Designing a minibinder against a bacterial plasmid stabilization protein

This site on a bacterial plasmid stabilization protein poses a problem of mixed chemistry. Greasy side chains from its helices and strands lie beside charged and polar groups, so a binder has to cover the former without leaving the latter cut off from both water and bonding partners.

Target sequence: MKNYTVFFTPRAERQLIELYTYIASDSGEARADNFIGGIVASCMSFSTFPELGTKRDDVRLNLRIKGYDRRVTIAFSVNSTTNIVAIHGVFYGGQDFEQLLRETDDDN

Starting minibinder, 67 residues: MTELQKRFLIGFYSVLIASMAKAINMTPEEAAEEEREMRAAILASKPPDDHFDIHMRYFLKYKDRAN

Predicted starting complex, target first:
């Protein structure tokens, strides 16, 4: 079985930290642990199942998106040459992820 | 880094290391050492503001072992 290595960009990590902090202050650390843990587990599943989600090449070449818990959009790309799945962003609620991802070199 | 951010990062990278260990047959000793090093760096606030450097070091060290 071919396994991809899942890589989180700086934007994706920053977004996870921000979302964790928001949920922890709003609903408690246990709730934040469970919610963010689910997002990370969903991302890690792409190591085995990189073809999940919906292709959005119209936004960025080789981009895929997958929802989590109706409130989160996970944006990722699959490189079958390097066997890397890159998590480009974790967008909560109504964030305009399409505009953010069209602006190249902003994965920082 | 705030204490809440440190708590999150320790948990986050623990999950990443555990996933890598399963994927590339890390020994328990290798996985434990990576987790100790990562935890120590986070607790000491020694990573740069960009947590990417920690993740990239881990990824590059083991990326070619998976099959």
């Amino acid at each position: 079985m071919k396994n991809y290595t899942v890589f989180f960009t700086p934007r994706a990590e920053r977004q996870l930290i921000e979302l964790y902090t928001y949920i922890a202050s709003d609903s408690g650390e246990a709730r934040a642990d469970n919610f963010i843990g689910g997002i990370v587990a969903s991302c890690m599943s792409f190591s085995t199942f990189p073809e999940l989600g919906t292709k959005r090449d119209d936004v960025r070449l080789n981009l895929r998106i997958k929802g989590y818990d109706r409130r989160v959009t996970i944006a990722f790309s699959v490189n079958s040459t390097t066997n890397i799945v890159a998590i480009h962003g974790v967008f909560y609620g109504g964030q305009d992820f399409e505009q953010l991802l069209r602006e190249t070199d902003d994965d920082n | 880094m705030t204490e809440l951010q440190k708590r999150f990062l320790i948990g986050f990278y623990s999950v990443l290391i555990a996933s890598m260990a399963k994927a590339i047959n890390m020994t328990p000793e290798e996985a434990a050492e990576e987790e100790r090093e990562m935890r120590a760096a986070i607790l000491a606030s020694k990573p740069p503001d960009d947590h990417f450097d920690i993740h990239m070091r881990y990824f590059l060290k083991y990326k070619d072992r998976a099959n």

All structures and binding effects here are computed estimates that experiments would have to confirm. Each variant is made from the best design so far and compared with it.

1. Problem: Binder L4 rests on target Y20, T21, A24 and E29, and binder H51 on target E13 and I17. Is predicted binding up, down or flat after L4F and H51N? Solution: Far down, and neither edit is kept. The variant cannot be placed reliably on the target. The larger ring may crowd its neighbors, or asparagine may fail to replace histidine's packing.

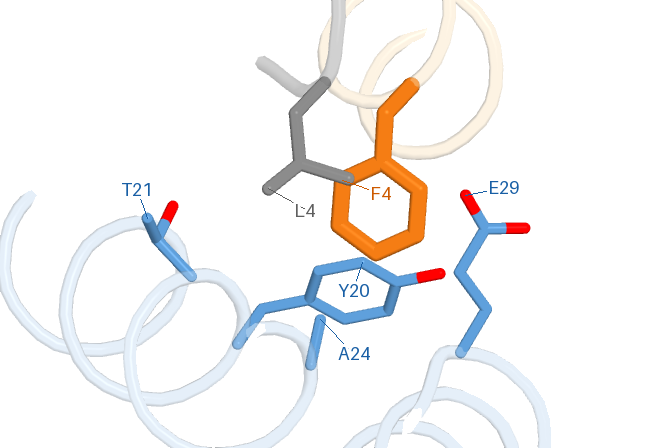
L4F beside target Y20, T21, A24 and E29, with the old side chain gray, the new one orange and target residues blue. These views use one predicted model apiece and draw its polar contacts as dashes; some don't hold up in repeat predictions, and the text doesn't count them.

2. Problem: Binder Y13 packs against and hydrogen-bonds to target E13, while binder F59 contacts target T5 and I84. Should someone ordering the Y13L, F59L variant expect better or worse binding? Solution: Worse; predicted binding drops, and the pair is discarded. No dependable bound structure emerges. Leucine cannot supply tyrosine's hydrogen bond and offers less surface than either ring, so both edits could contribute.

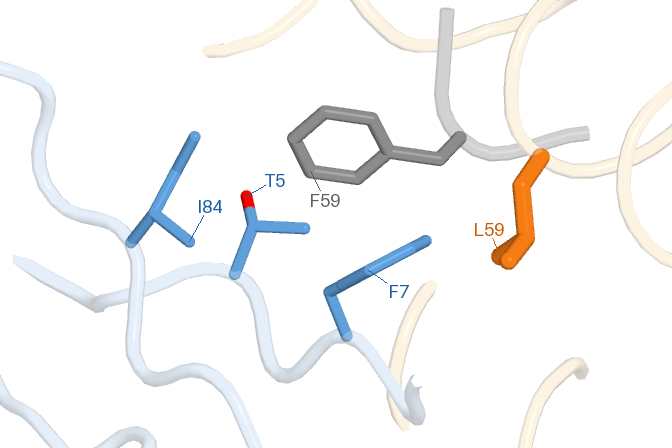
F59L with target T5, F7 and I84.

3. Problem: Binder F12 sits among target F8, E13, L16 and V40, and binder M20 touches target T5. Are F12R and M20L bad news for predicted binding? Solution: Yes, very bad news, and both are dropped. The binder's placement becomes uncertain. Putting a charged arginine into a mostly hydrophobic patch is the likely cost, although M20L is not tested separately.

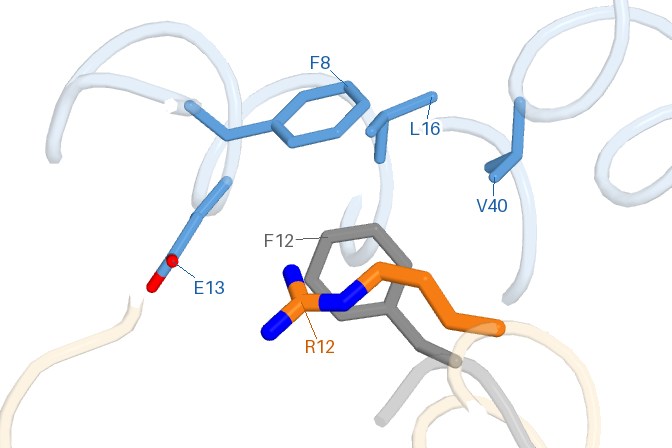
F12R with target F8, E13, L16 and V40.

4. Problem: Binder D50 has no lasting target contact, while binder H55 lies against target F7 and F8 and hydrogen-bonds to target E13. Up, down or flat: predicted binding after D50L and H55W? Solution: Flat, so the starting design stays. Binder L50 remains unengaged, and W55 covers target T5, F7 and I84. Binder H51 trades target I17 for F7, and binder F52 leaves target T9 and P10. Gains and losses may cancel.

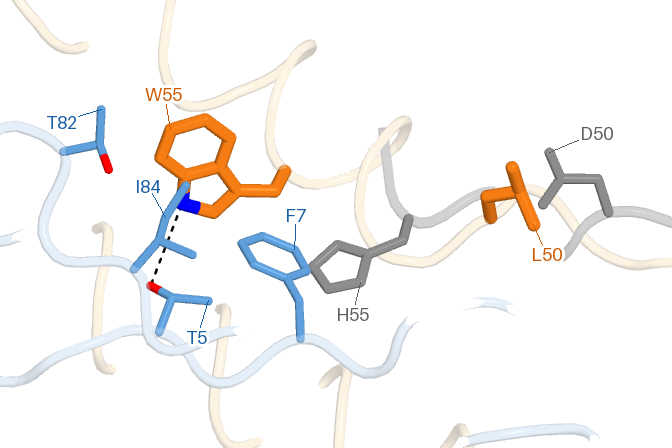
H55W and D50L with target T5, F7, T82 and I84, the old binder overlaid on the new pose.

5. Problem: Binder R7 hydrogen-bonds to target Y20 and forms salt bridges with target E29 and D33; binder H51 touches target E13 and I17. Is the R7W, H51N variant expected to bind better or worse? Solution: Much worse in the prediction, and it is set aside. There is no trustworthy pose to inspect. Tryptophan cannot form salt bridges, but H51N is shared with variant 1, which casts suspicion on it without isolating it.

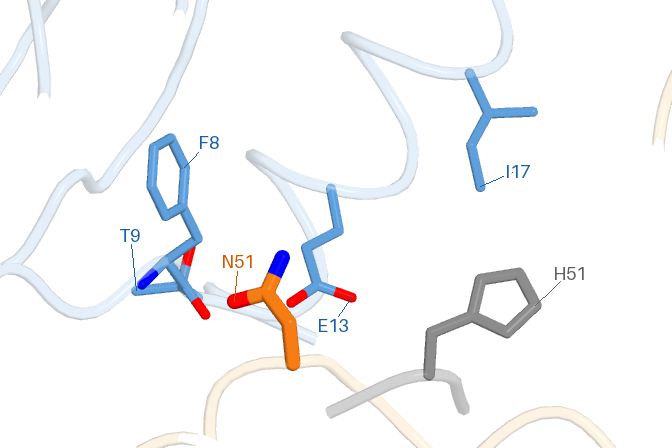
H51N with target F8, T9, E13 and I17, the variant overlaid on the earlier design's pose.

6. Problem: Binder I24 makes no persistent target contact, and binder F52 lies on target F7, T9 and P10. Do I24L and F52Y spell bad news for binding? Solution: No, very good news: predicted binding improves greatly, and both edits carry forward. Binder L24 stays unengaged, and Y52 touches only target P10. The pose shifts, bringing binder H51 onto target R14 and binder H55 onto target T9 and P10, while some packing on target F7, F8 and M44 disappears. The reseating may underlie the gain, but neither edit can be credited alone.

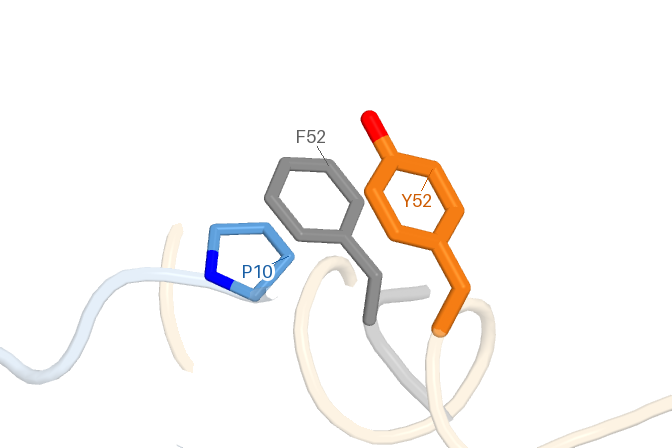
F52Y with target P10, the old binder overlaid on the new pose.

7. Problem: Binder L4 contacts target Y20, T21, A24 and E29, and binder F8 nestles among target L16, I17, Y20 and I36. Does predicted binding go up, go down or stay flat with L4M and F8V? Solution: Sharply down, and neither is kept. Binder M4 loses steady contact, and V8 reaches only target Y20. The pose moves, and binder R7 loses its hydrogen bond to target Y20. Valine is probably too short for this hydrophobic patch, though L4M may contribute.

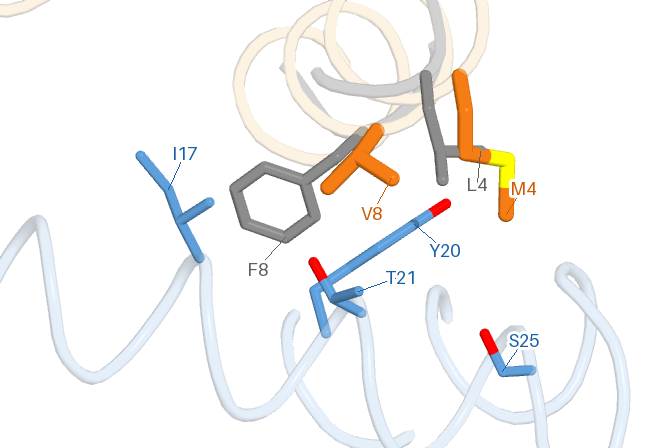
F8V and L4M with target I17, Y20, T21 and S25, the old binder overlaid on the new pose.

8. Problem: Binder L16 leans on target F8, and binder R65 just grazes target T5. Would an order for the L16I, R65I variant be expected to yield better or worse binding? Solution: Worse; computed binding falls, and the edits are dropped. Binder I16 touches target F8 and M44, while binder H55 gains target F7 and binder Y58 loses it. These contacts do not explain the decline.

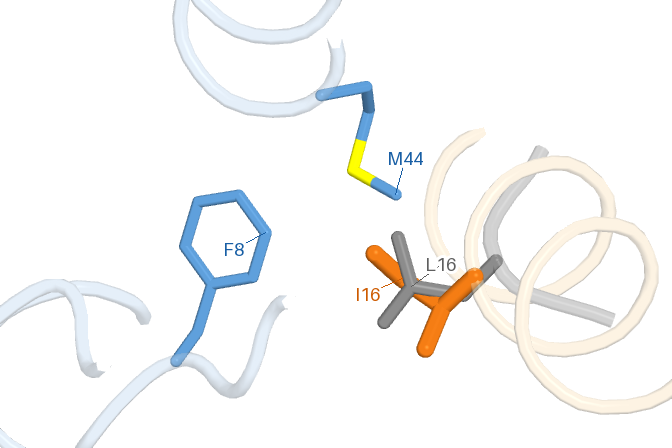
L16I with target F8 and M44.

9. Problem: Binder S45, in a loop, has no regular target contact, and binder F59 now rests on target F7. Are S45G and F59Y bad news for binding? Solution: No, good news: predicted binding improves, and both join the best design so far. Binder G45 remains unengaged, while Y59 packs against target T5, F7 and I84 and hydrogen-bonds to the backbone of target T82. In the shifted pose, binder Q5 gains a hydrogen bond to target T21 and binder R7 loses its bond to target Y20. The new hydroxyl plausibly anchors the ring, though glycine's flexibility may also help.

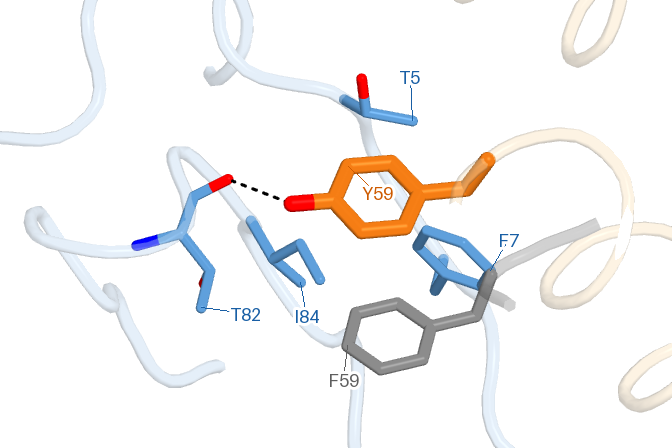
F59Y with target T5, F7, T82 and I84, the old binder overlaid on the new pose.

10. Problem: Binder Q5 touches target I17 and hydrogen-bonds to target T21; binder Y52 now covers target F7, T9 and P10. Up, down or flat: modelled binding after Q5M and Y52L? Solution: Flat, and neither is adopted. Binder M5 packs against target I17 and T21, and binder L52 against target F7 and P10. Nonpolar contact apparently makes up for the lost hydrogen bond and ring.

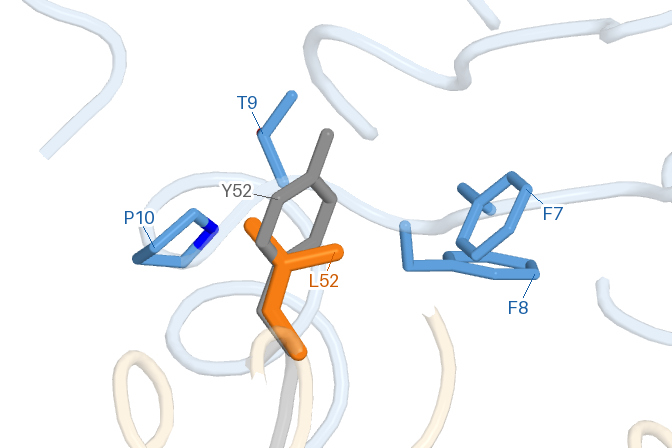
Y52L with target F7, F8, T9 and P10.

11. Problem: Binder R7 forms a salt bridge with target E29, and binder F8 contacts target L16, I17, Y20 and I36. Is the R7V, F8M variant predicted to bind better or worse? Solution: Neither; it is about the same and is not retained. Binder V7 disengages, M8 holds target I17 and Y20, and binder V15 gains target M44. The salt bridge seems dispensable, and methionine's length may let it replace the ring better than valine does.

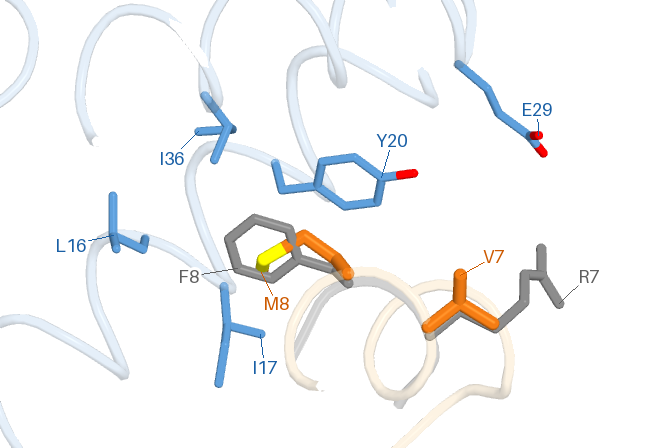
F8M and R7V with target L16, I17, Y20, E29 and I36.

12. Problem: Binder Y13 touches and hydrogen-bonds to target E13, and binder M56 lies against target F7. Would Y13R and M56R be bad news for predicted binding? Solution: Yes, the loss is large, and both are discarded. Binder R13 forms a salt bridge with target E13, but binder R56 loses contact. The pose shifts, separating binder L9, M20 and A23 from target I17, T5 and N3, respectively. The new charge pair apparently cannot repay the lost packing.

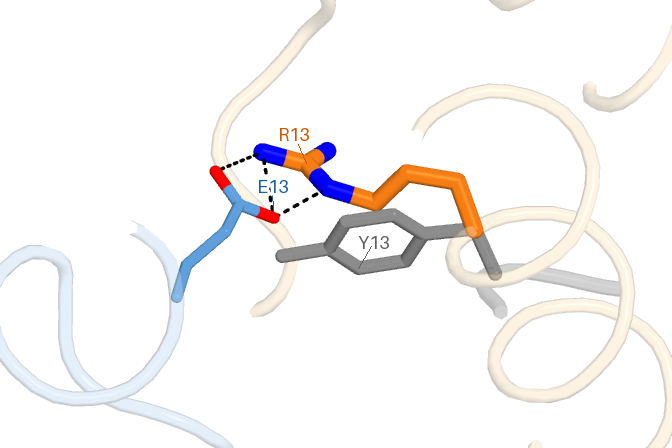
Y13R with target E13.

13. Problem: Binder A23 touches target N3, while binder D49 rests on target P10 and forms a salt bridge with target R14. Is computed binding up, down or flat after A23L and D49L? Solution: Far down, so neither carries forward. Binder L23 still touches target N3, but binder L49 has no stable contact, and binder Q5 leaves target I17 and T21. Losing the salt bridge is a likely cause, though added bulk at binder position 23 may also matter.

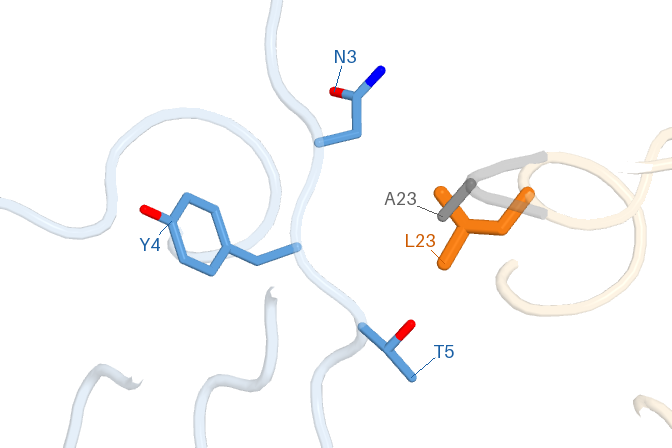
A23L with target N3, Y4 and T5.

14. Problem: Binder R7 pairs with target E29, and binder M56 packs against target F7. Should someone ordering the R7H, M56I variant expect better or worse binding? Solution: Worse; predicted binding drops steeply, and the pair is rejected. Binder H7 hydrogen-bonds to target Y20 and D33, but binder I56 loses target F7 and binder M20 loses target T5. Since variant 11 tolerates losing the arginine, M56I is the likelier cause, perhaps because isoleucine lacks methionine's reach.

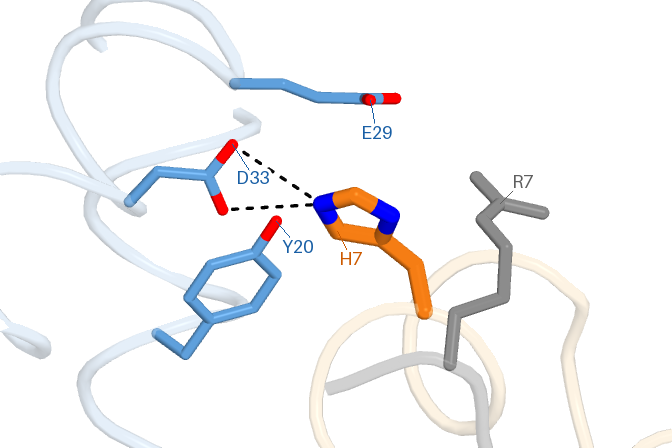
R7H with target Y20, E29 and D33.

15. Problem: Binder L4 contacts target Y20 and E29, and binder S19 only brushes target M44 and S47. Are L4K and S19Y bad news for predicted binding? Solution: No, neither good nor bad, and they are not kept. Binder K4 forms a salt bridge with target E29 as binder R7 loses its own, and binder Y19 settles on target M44. One charge pair seems simply to replace another, and the added packing brings no evident net gain.

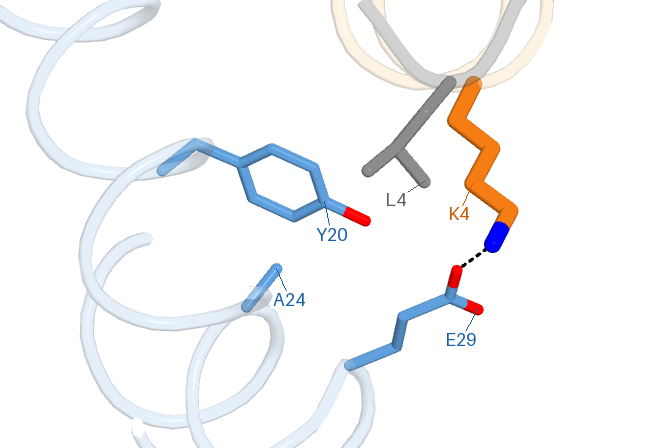
L4K with target Y20, A24 and E29.

16. Problem: Binder L4 lies on target Y20 and E29, and binder H55 on target F7. Up, down or flat: predicted binding after L4I and H55M? Solution: Flat, leaving the best design so far unchanged. Binder I4 and M55 keep the same target partners, which suggests that this packing does not depend on one exact side-chain shape.

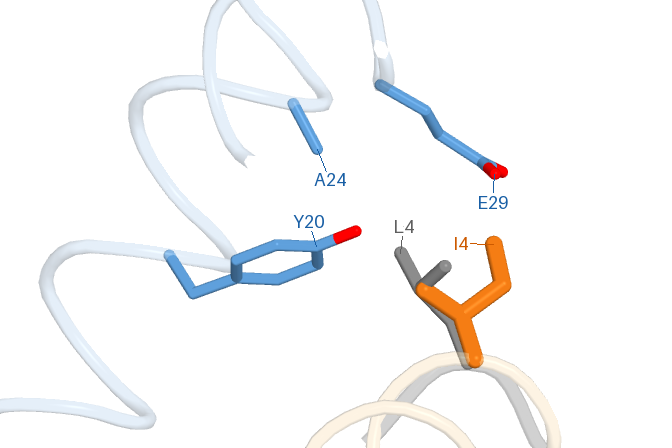
L4I with target Y20, A24 and E29.

17. Problem: Binder A23 contacts target N3, and binder D49 touches target P10 and pairs with target R14. Is the A23V, D49E variant expected to bind better or worse? Solution: Neither; the prediction is about the same, and the edits are left out. Binder V23 touches target N3 and Y4, while binder E49 preserves the packing and the salt bridge. Set beside variant 13, this suggests that negative charge at binder position 49 matters more than length.

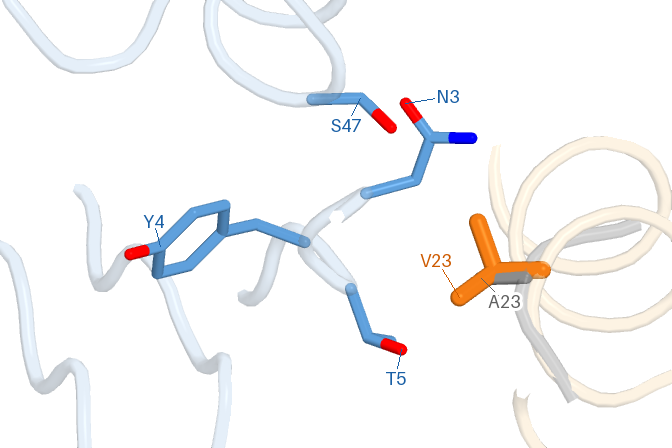
A23V with target N3, Y4, T5 and S47.

18. Problem: Binder F12 packs against target F8, L16 and V40, and binder A23 against target N3. Do F12I and A23V mean bad news for modelled binding? Solution: No, it hardly changes, and neither is adopted. Binder I12 keeps target F8 and V40, binder V23 adds target Y4, and binder H55 gains a hydrogen bond to the backbone of target V6. Unlike arginine, isoleucine preserves the patch's greasy character, and the added contacts may offset its smaller size.

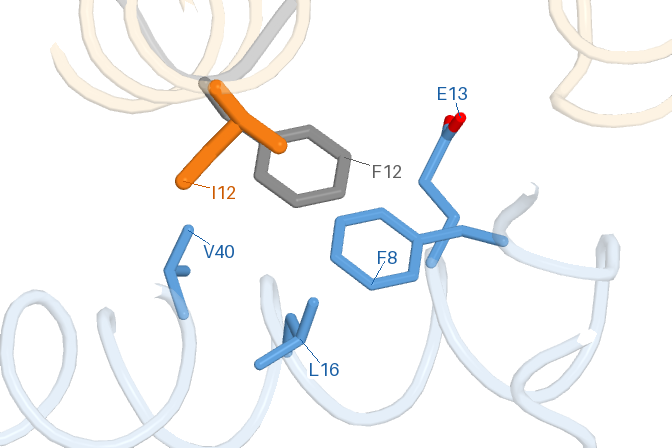
F12I with target F8, E13, L16 and V40.

19. Problem: Binder G11 has no consistent target contact, and binder K22 skims target N3. Is predicted binding up, down or flat after G11R and K22R? Solution: Flat, so neither is kept. Binder R11 hydrogen-bonds to target Y20 and forms a salt bridge with target D33, while binder R22 is unengaged. The new polar bonds may only repay the cost of immobilizing arginine and stripping away its water.

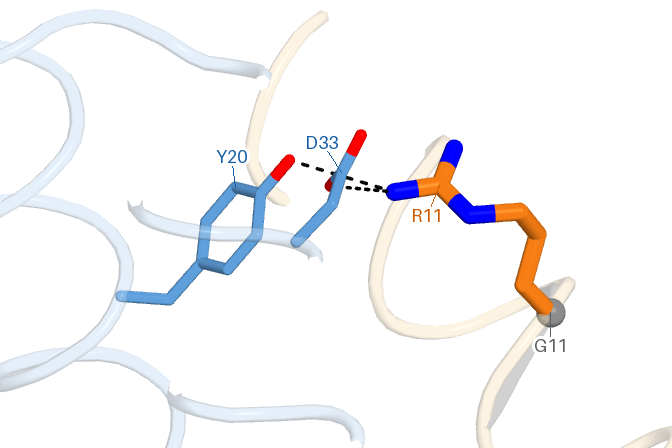
G11R with target Y20 and D33.

The best design overall is variant 9, which carries I24L, S45G, F52Y and F59Y. It is predicted to bind far better than the start, with a confidently modelled interface.

Final sequence: MTELQKRFLIGFYSVLIASMAKALNMTPEEAAEEEREMRAAILAGKPPDDHYDIHMRYYLKYKDRAN

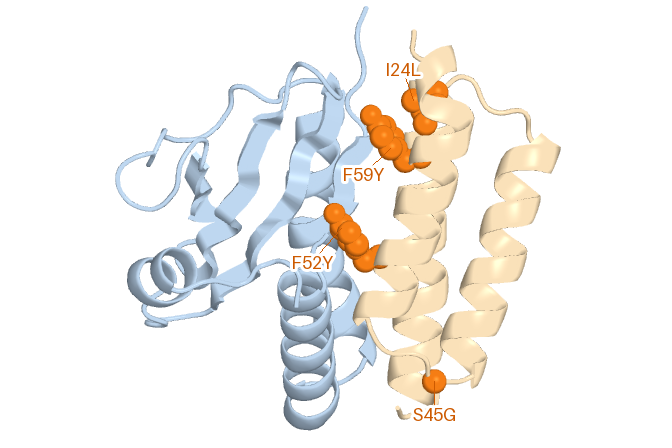
The final complex, with the target pale blue, the binder pale orange and side chains that differ from the start as orange spheres.

On the binder's first helix, the predictions favor sizeable hydrophobic side chains at positions 8 and 12, facing target F8, L16, I17, Y20, I36 and V40. Phenylalanine suits both, with methionine tolerated at 8 and isoleucine at 12. On the third helix they favor an acid at 49 for target R14, tyrosine or leucine at 52 for target P10, methionine at 56 for target F7, and tyrosine at 59 to reach the backbone of target T82. They also favor keeping binder Y13 and H51 as hydrogen-bond partners for target E13.

Because the edits come in pairs, these preferences are inferences. Binder positions 4, 7 and 55 each accept some substitution, and new salt bridges bring no evident predicted gain. The predictions argue against arginine at binder positions 12 or 56, short branched side chains at 8 or 56, and giving up the polar partners of target E13 and R14.